# Reading a nanobody interface on L-threonylcarbamoyladenylate synthase

An arginine stands on a strand of the target, its positive charge beside a patch of leucine, isoleucine, valine and methionine side chains. The target is L-threonylcarbamoyladenylate synthase from Mycobacteriales, and the binder is a nanobody of 118 residues. All structures and binding effects described here are computed predictions, not laboratory measurements.

Target sequence: MSRTVDATDPQNREAALDTAANAVKGGRLVVLPTDTVYGIGCDAFDNEAVAALLRAKGRGPDMPVPVLVPSWTTIQGLVREYTYNMRKLVEAFWPGGLSMVVHQAPSLPWNLGDTRGTVMLRMPNQPIALELLERTGPMAVSSANISGQPPATNVQMAEDQLGADVTTYIDGGEAHHGVASTIVDLSSGRPRILREGAATTERVAEVLGMSSAELRGDV

Starting nanobody: QVQLVESGGGLVQPGGSLRLSCVDSRSPISGKDPNWYRQAPGKERELVAALEFEGLTNYADSVKGRFTISRDNAKNTVYLQMRDLKPEDTAVYYCNLYSPRRYTPSPWGQGTQVTVSS

A model of the two together, with the target as the first chain:
């Protein structure tokens, strides 16, 4: 049995987020707004919930699930080493449209898919998402759609695809069709940009003290 | 092993149109995020258009409203439809695929030359 909760009205927001947080803590799937499209999410440390998320999307473990965090301080327990480069990116771009691929801390009790010892981390620039994450801690979050179908920009689109697999749909209104996050790999030696999105290659390179050509791997 | 081949470039007058294609003969493009980059003489390679697996698009400001990225998974092909071409669009155009499984983009191909001149 699934329900939609209204987070657009400030008078309803606390109750909506409490309902969604309880679902997450209970090992259930929720749909939430993000700064790009709506996401489907669960407790990152609940391996059965992550497996259920992948099944709801029709996705195998070969497409690992990113982790959203409520704050930059949360990541120190999630990563093998919190490096100078990580701190520079966080200070410049979080909350916002930059994701980092980093080595995860050894022995974390999670299974996000075939990650090969890495995790993709981001602090989203969306107030409803951040308030939920403050209550739940790190969440595994992917786009709210069946794999290969259009991503959801409102809760009705998400419900049409995901149905009763999701316990709670958080209505945050229409999602803006924003630019996807920039992805920077910090797990393979020198920093490398994997995808340019909201943060330009030039700005990321400036923050890291590198040339744009070095960050692209052109030199 | 990814092997991308760009095609569809050529000489065109200002205001003209071209449709670039990028095919991968060795692996499926489904589940990957295609990108188009370009490099003009004396300039750095720059992003032109990106299409995330989930359908999000990102276009350089200079091409918004004129260029459209798309894909045809059945033909294993990525497209860049370019309309209202300007001399400033003259460059070698490259496609690239970001794979979530590898956290790396594909290697660069040879590219396809687009030349816009009167």
């Amino acid at each position: 049995m699934s329900r939609t909760v209204d987070a657009t009205d400030p008078q309803n927001r606390e109750a909506a987020l409490d309902t969604a947080a309880n679902a997450v803590k209970g090992g259930r799937l929720v749909v939430l707004p993000t700064d790009t499209v709506y996401g489907i999410g669960c407790d990152a440390f609940d391996n059965e919930a992550v497996a259920a998320l992948l099944r709801a999307k029709g996705r195998g473990p070969d497409m690992p699930v990113p982790v959203l965090v409520p704050s930059w301080t949360t990541i120190q327990g999630l990563v093998r080493e919190y490096t100078y480069n990580m701190r520079k990116l966080v200070e410049a771009f979080w909350p916002g449209g930059l994701s980092m691929v980093v080595h995860q801390a050894p022995s974390l009790p999670w299974n996000l898919g075939d990650t090969r010892g890495t995790v993709m981390l981001r602090m989203p620039n969306q107030p409803i998402a951040l308030e939920l994450l403050e209550r739940t801690g790190p969440m595994a979050v992917s786009s709210a759609n069946i794999s290969g179908q259009p991503p959801a920009t409102n809760v009705q689109m998400a419900e049409d695809q995901l149905g009763a697999d999701v316990t709670t749909y958080i209505d945050g209104g229409e999602a803006h069709h924003g630019v996807a996050s920039t992805i920077v790999d910090l797990s393979s030696g020198r920093p490398r940009i994997l995808r340019e999105g909201a943060a330009t290659t030039e700005r990321v390179a400036e923050v890291l003290g590198m040339s744009s050509a070095e960050l692209r791997g052109d030199v | 092993q990814v092997q991308l081949v760009e095609s569809g470039g050529g000489l065109v007058q200002p205001g003209g149109s071209l449709r670039l294609s990028c095919v991968d003969s060795r692996s499926p493009i489904s589940g990957k995020d295609p990108n188009w980059y370009r490099q003009a003489p004396g300039k750095e390679r720059e992003l032109v258009a990106a299409l995330e697996f989930e359908g999000l698009t990102n276009y350089a400001d200079s091409v918004k409203g004129r260029f459209t990225i798309s894909r045809d998974n059945a033909k294993n092909t990525v497209y860049l439809q370019m309309r209202d071409l300007k001399p400033e669009d003259t460059a070698v155009y490259y496609c690239n695929l970001y794979s979530p499984r590898r956290y790396t983009p594909s290697p660069w191909g040879q590219g396809t030359q687009v030349t816009v001149s009167s």

Numbering runs sequentially along each chain, without an antibody scheme. That arginine is target R195, which initially forms salt bridges with binder D33 and E52. Each trial alters the parent sequence, meaning the best design so far, and is judged against it.

## CDR3 and the target's strands

Trial 1. Does the P105R variant lose affinity for the target?

Prediction: No, it gains a great deal of predicted affinity. Proline at this CDR3 position rests against target L194. Arginine preserves that contact and adds hydrogen bonds to the backbone of target I193 and R216. Its long side chain carries hydrogen bond donors that proline lacks, which probably explains the gain. Binder N58 also meets target G197, and binder P100 meets target M63. P105R joins the parent sequence.

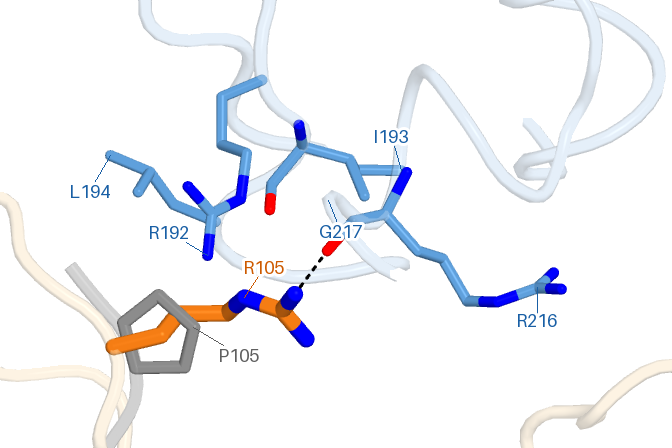
P105R, with the old side chain in gray, the new one in orange, and target residues including I193, L194 and R216 in blue. Dashes in these pictures mark polar contacts in a single prediction; some don't hold up in repeat predictions, and the text doesn't count them.

Trial 2. Can you tell whether Y103A damages the interface?

Prediction: Yes, binding is expected to suffer badly. The CDR3 tyrosine lies against target V101 and M120, whereas alanine only grazes target V101, D185 and L194. Removing the ring probably leaves this hydrophobic patch uncovered, and a new contact between binder F53 and target R59 does not compensate. Y103 stays.

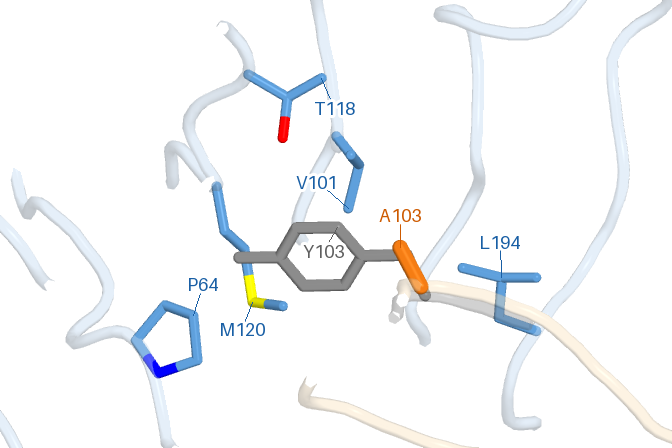
Y103A beside target P64, V101, M120 and L194.

## Along CDR2 and CDR3

Trial 3. What is your call on T57E: keep, cut or indifferent?

Prediction: Indifferent; modelled binding is about level. Threonine in CDR2 merely brushes target V179, and glutamate finds no lasting partner. Neighbouring CDR2 residues gain some contacts and lose others, but this side chain appears to contribute little. The parent sequence retains T57.

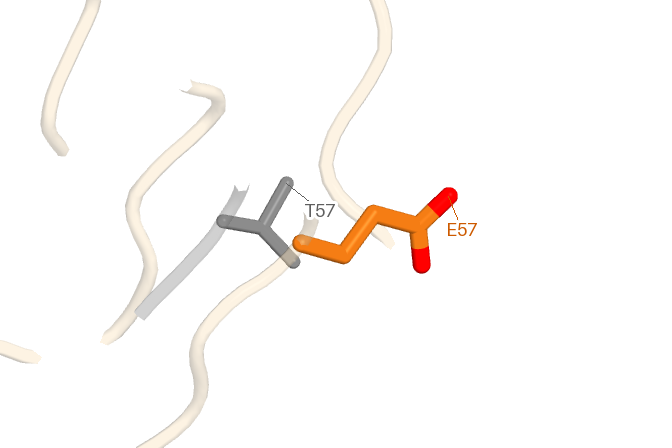
T57E, with no target residue near enough to be drawn.

Trial 4. Does the variant with L56F and R101I lose affinity?

Prediction: Yes, predicted affinity is lost. In CDR2, leucine touches target V37 and A180, and phenylalanine extends this to S143 and P151. In CDR3, isoleucine keeps the arginine's contact with target M63 but gives up its salt bridge to target D62. Either the bulkier ring or the missing charge could be responsible, and this trial cannot separate them. Neither is carried forward.

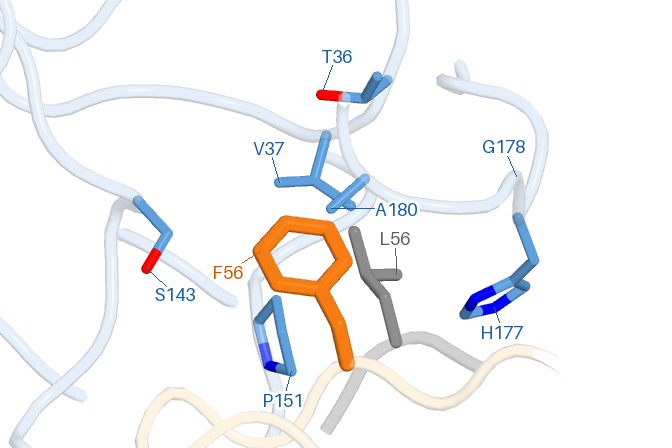
L56F among target V37, S143, P151 and A180.

Trial 5. Would T104V damage the interface?

Prediction: No, binding is expected to hold. Threonine and valine are similar in shape, and at this CDR3 position both only skim target L194. Exchanging a hydroxyl for a methyl seems to matter little with so slight a contact. T104 remains.

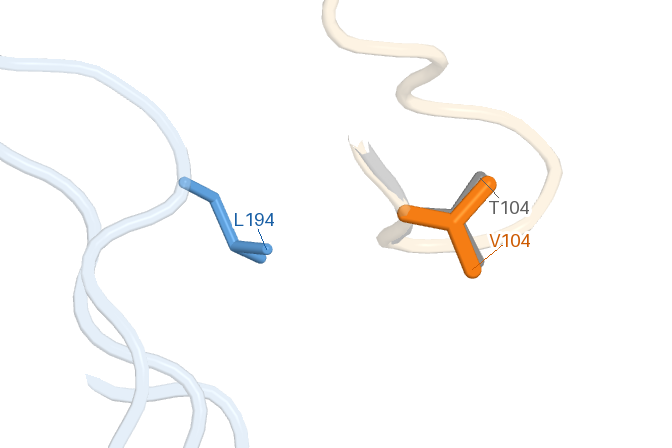
T104V near target L194.

Trial 6. Keep, cut or indifferent: where does L56F alone fall?

Prediction: Cut; computed binding worsens. The ring still touches target V37 but trades A180 for P151, while binder N58 loses its packing against target G197. A broad, rigid ring may fit these loops less well than leucine. L56F is thus enough to cause a loss like that in trial 4, leaving the effect of R101I unknown. The parent sequence is unchanged.

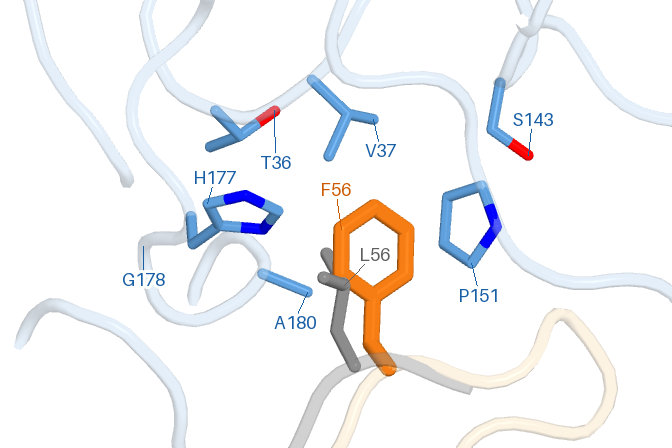
L56F with target V37, P151, G178 and A180.

## Around target R195

Trial 7. Does the Y98I variant lose affinity?

Prediction: Yes, predicted affinity falls steeply. The CDR3 tyrosine sits against target I183 and L194, both on strands. With isoleucine, the nanobody cannot be placed reliably on the target, so there are no new contacts to read. Hydrophobicity alone appears insufficient, perhaps because a short, branched side chain lacks the ring's reach. Y98 stays.

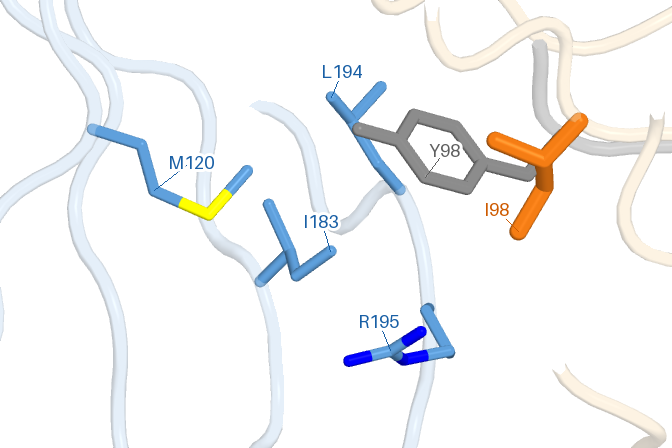
Y98I beside target M120, I183, L194 and R195.

Trial 8. Can you tell whether D33F harms the interface?

Prediction: Yes, binding is expected to suffer severely. The CDR1 aspartate lies against target R195 and forms a salt bridge with it. Phenylalanine yields no dependable model of the complex. It removes the complementary charge and adds bulk, and either could explain the loss. D33 is retained.

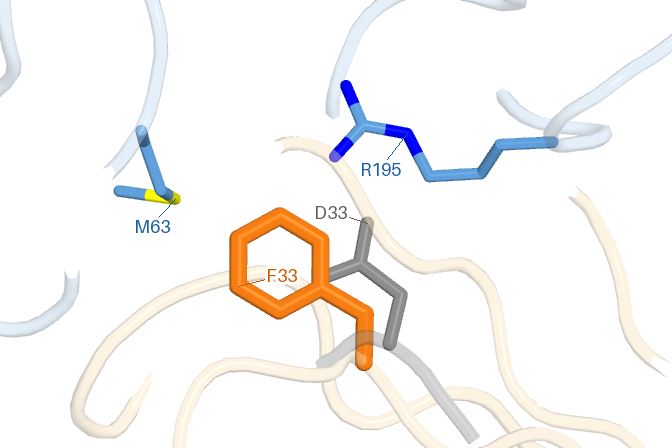
D33F near target M63 and R195.

## Facing target D62, M63 and R116

Trial 9. What is your call on R102G: keep, cut or indifferent?

Prediction: Keep; modelled binding improves greatly. The CDR3 arginine holds its positive charge close to that of target R116. Glycine removes this pairing and makes only a faint contact with target D62. Relief of repulsion is a plausible cause, though glycine's backbone freedom may also help the loop settle. R102G joins P105R in the parent sequence.

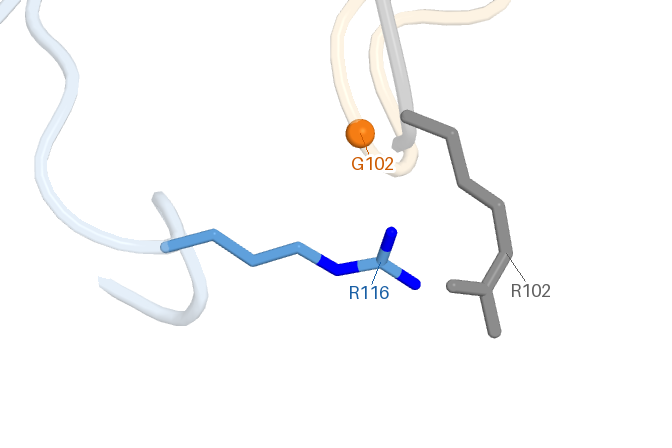
R102G next to target R116.

Trial 10. Does combining G31L with G102K cost affinity?

Prediction: Yes, much predicted affinity is lost. In CDR1, leucine turns a glancing contact with target M63 into packing. In CDR3, lysine lightly touches target R116, whereas glycine brushes D62. Restoring a positive charge and losing flexibility there would fit trial 9, but the leucine may share the blame. Both substitutions are dropped.

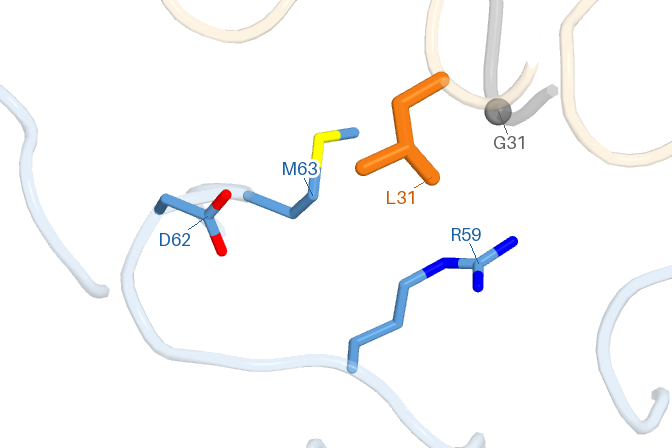
G31L beside target R59, D62 and M63.

## Target R195 and the neighbouring loops

Trial 11. Would Y98E damage the interface?

Prediction: Yes, computed binding suffers heavily. In the current parent sequence, the tyrosine contacts target I183, L194 and R195. Glutamate could in principle pair with that arginine, yet no trustworthy binding arrangement emerges. As with isoleucine, the missing ring is a likely cause, and a charge beside hydrophobic residues may add to the cost. Y98 remains.

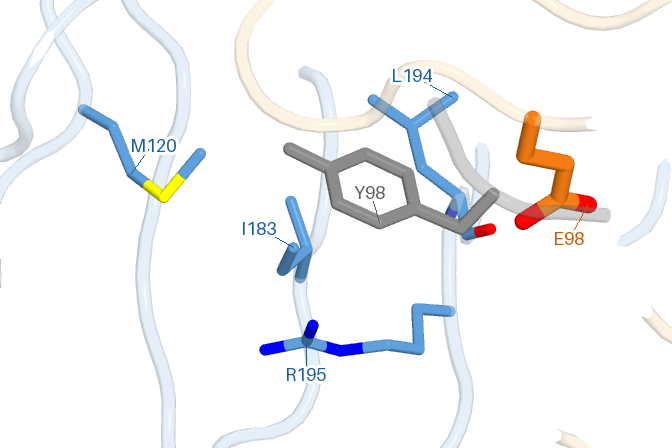
Y98E with target M120, I183, L194 and R195.

Trial 12. Keep, cut or indifferent: where does E52W with L56M fall?

Prediction: Keep; predicted binding improves. Both substitutions lie in CDR2. Tryptophan retains the glutamate's contacts with target A180 and R195 and adds V179 and G197. Methionine retains the leucine's contacts, now target V179 and A180, and adds V37, P151 and G178. In the framework, binder Y37 gains target R216 and binder R45 gains target D218, while in CDR2 binder N58 loses target V179.

The broad indole probably covers more of the target's loops, and flexible methionine may adapt where phenylalanine cannot. Neither substitution is tested alone, so the credit belongs to the pair, and both enter the parent sequence.

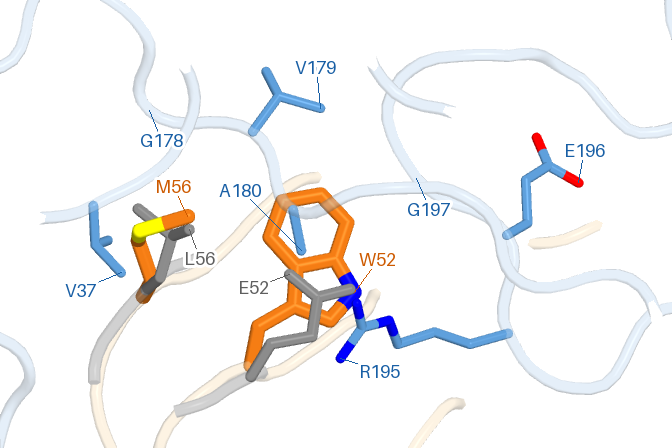
E52W and L56M among target V37, V179, A180, R195 and G197.

Trial 13. Does the variant with D33E and Y103I lose affinity?

Prediction: Yes, modelled affinity drops sharply. Glutamate preserves the aspartate's packing and salt bridge with target R195. Isoleucine reaches only target V101, whereas tyrosine also covers P64 and M120. Among other shifts, binder E54 gains a salt bridge to target R195 and the two framework contacts from trial 12 disappear. The lost ring is the likelier cause given Y103A, though the longer acid may contribute. Neither is kept.

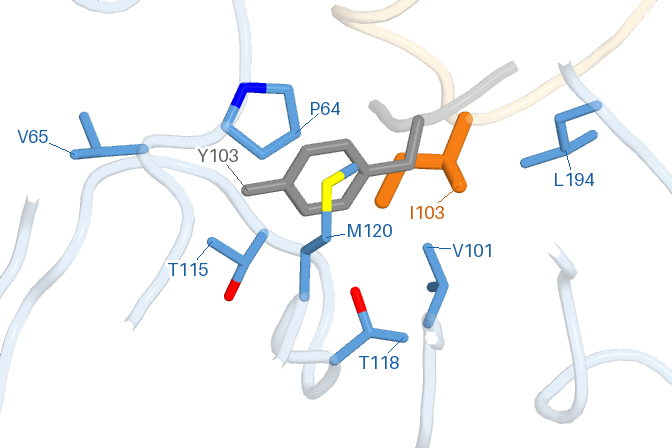
Y103I beside target P64, V101, M120 and L194.

Trial 14. Can you tell whether G55V with Y98T damages the interface?

Prediction: Yes, binding is expected to suffer greatly. The CDR2 glycine hardly meets target P151, while the tyrosine lies across target I183, L194 and R195. The variant has no reliable placement, so its contacts cannot explain the result. Loss of the tyrosine would fit trials 7 and 11, although the valine's effect is not isolated. Both are discarded.

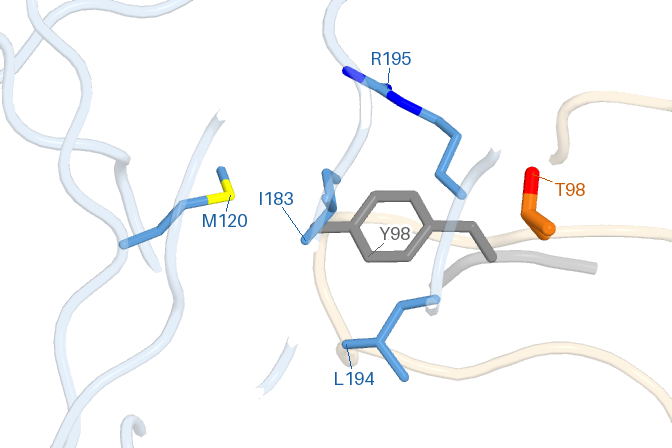
Y98T near target M120, I183, L194 and R195.

## The turns of CDR3 and CDR2

Trial 15. What is your call on P100V with G102P: keep, cut or indifferent?

Prediction: Cut; computed binding is far worse. Valine contacts target M63, as the proline it replaces does. The new proline presses against target R116, whereas glycine only skims D62 and D114, and binder M56 loses target A180. Moving a proline changes the shapes open to CDR3, which may explain more than these contacts do. Neither substitution can be singled out, and neither is kept.

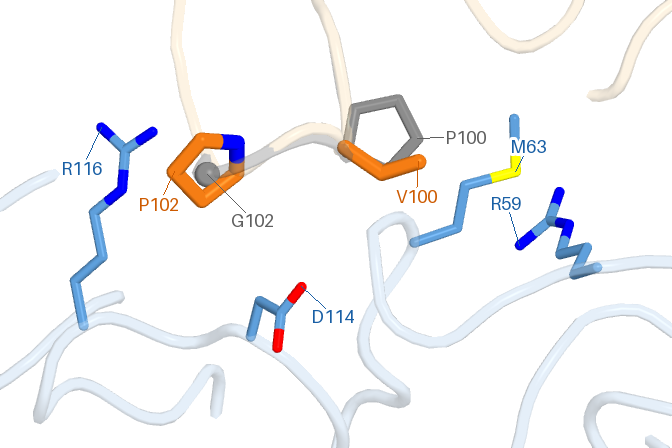
P100V and G102P with target R59, M63, D114 and R116.

Trial 16. Does the G55D variant lose affinity?

Prediction: No, predicted affinity is roughly preserved. Glycine grazes target P151, while aspartate rests on target P150, and binder M56 loses its contact with target A180. This CDR2 position seems to have room for a small acid without benefiting from it. The parent sequence retains G55.

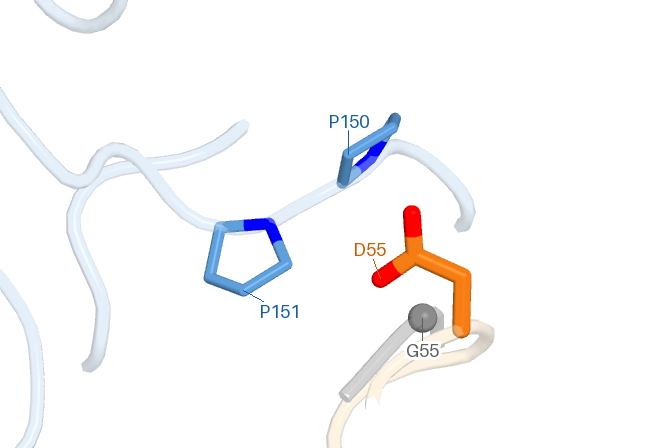
G55D beside target P150 and P151.

Trial 17. Would Y103F damage the interface?

Prediction: No, binding is expected to hold. Phenylalanine keeps the tyrosine's contacts with target P64, V101 and M120 and adds V119. Set beside the alanine and isoleucine variants, this suggests that the ring matters and the hydroxyl is dispensable. With no clear gain, Y103 stays.

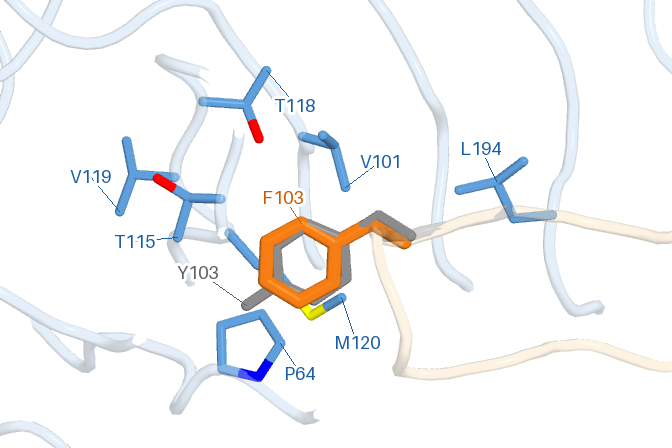
Y103F among target P64, V101, V119 and M120.

## The whole interface

The best design carries P105R, R102G, E52W and L56M. It is predicted to bind far better than the starting nanobody, and its interface is modelled with confidence.

Final nanobody: QVQLVESGGGLVQPGGSLRLSCVDSRSPISGKDPNWYRQAPGKERELVAALWFEGMTNYADSVKGRFTISRDNAKNTVYLQMRDLKPEDTAVYYCNLYSPRGYTRSPWGQGTQVTVSS

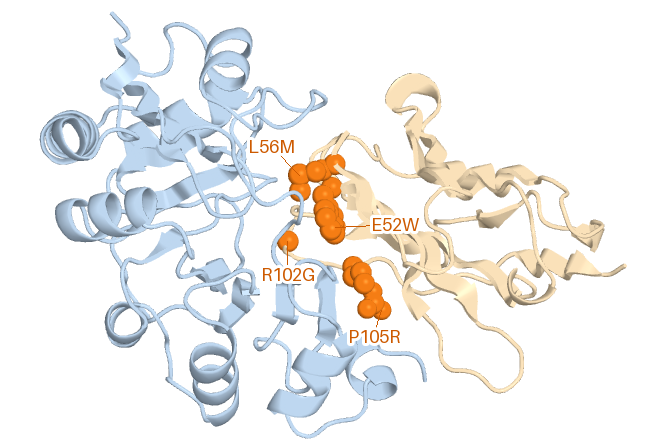
The final complex, with the target in pale blue, the binder in pale orange and the side chains that differ from the start as orange spheres.

The predictions favor two aromatic side chains in CDR3: tyrosine at binder position 98 against target I183, L194 and R195, and tyrosine or phenylalanine at 103 against target P64, V101 and M120. They also favor aspartate at binder position 33 to pair with target R195, and arginine at 105 to reach the backbone of target I193 and R216. Glycine suits binder position 102, and tryptophan at 52 together with methionine at 56 suits the loops around target V179 and A180.

Binder positions 55, 57 and 104 tolerate the single substitutions tried, without gain. The changes to avoid, by these predictions, are removing either CDR3 ring, placing phenylalanine at binder position 33 or 56, and putting a positive charge, or possibly a rigid proline, at binder position 102 beside target R116.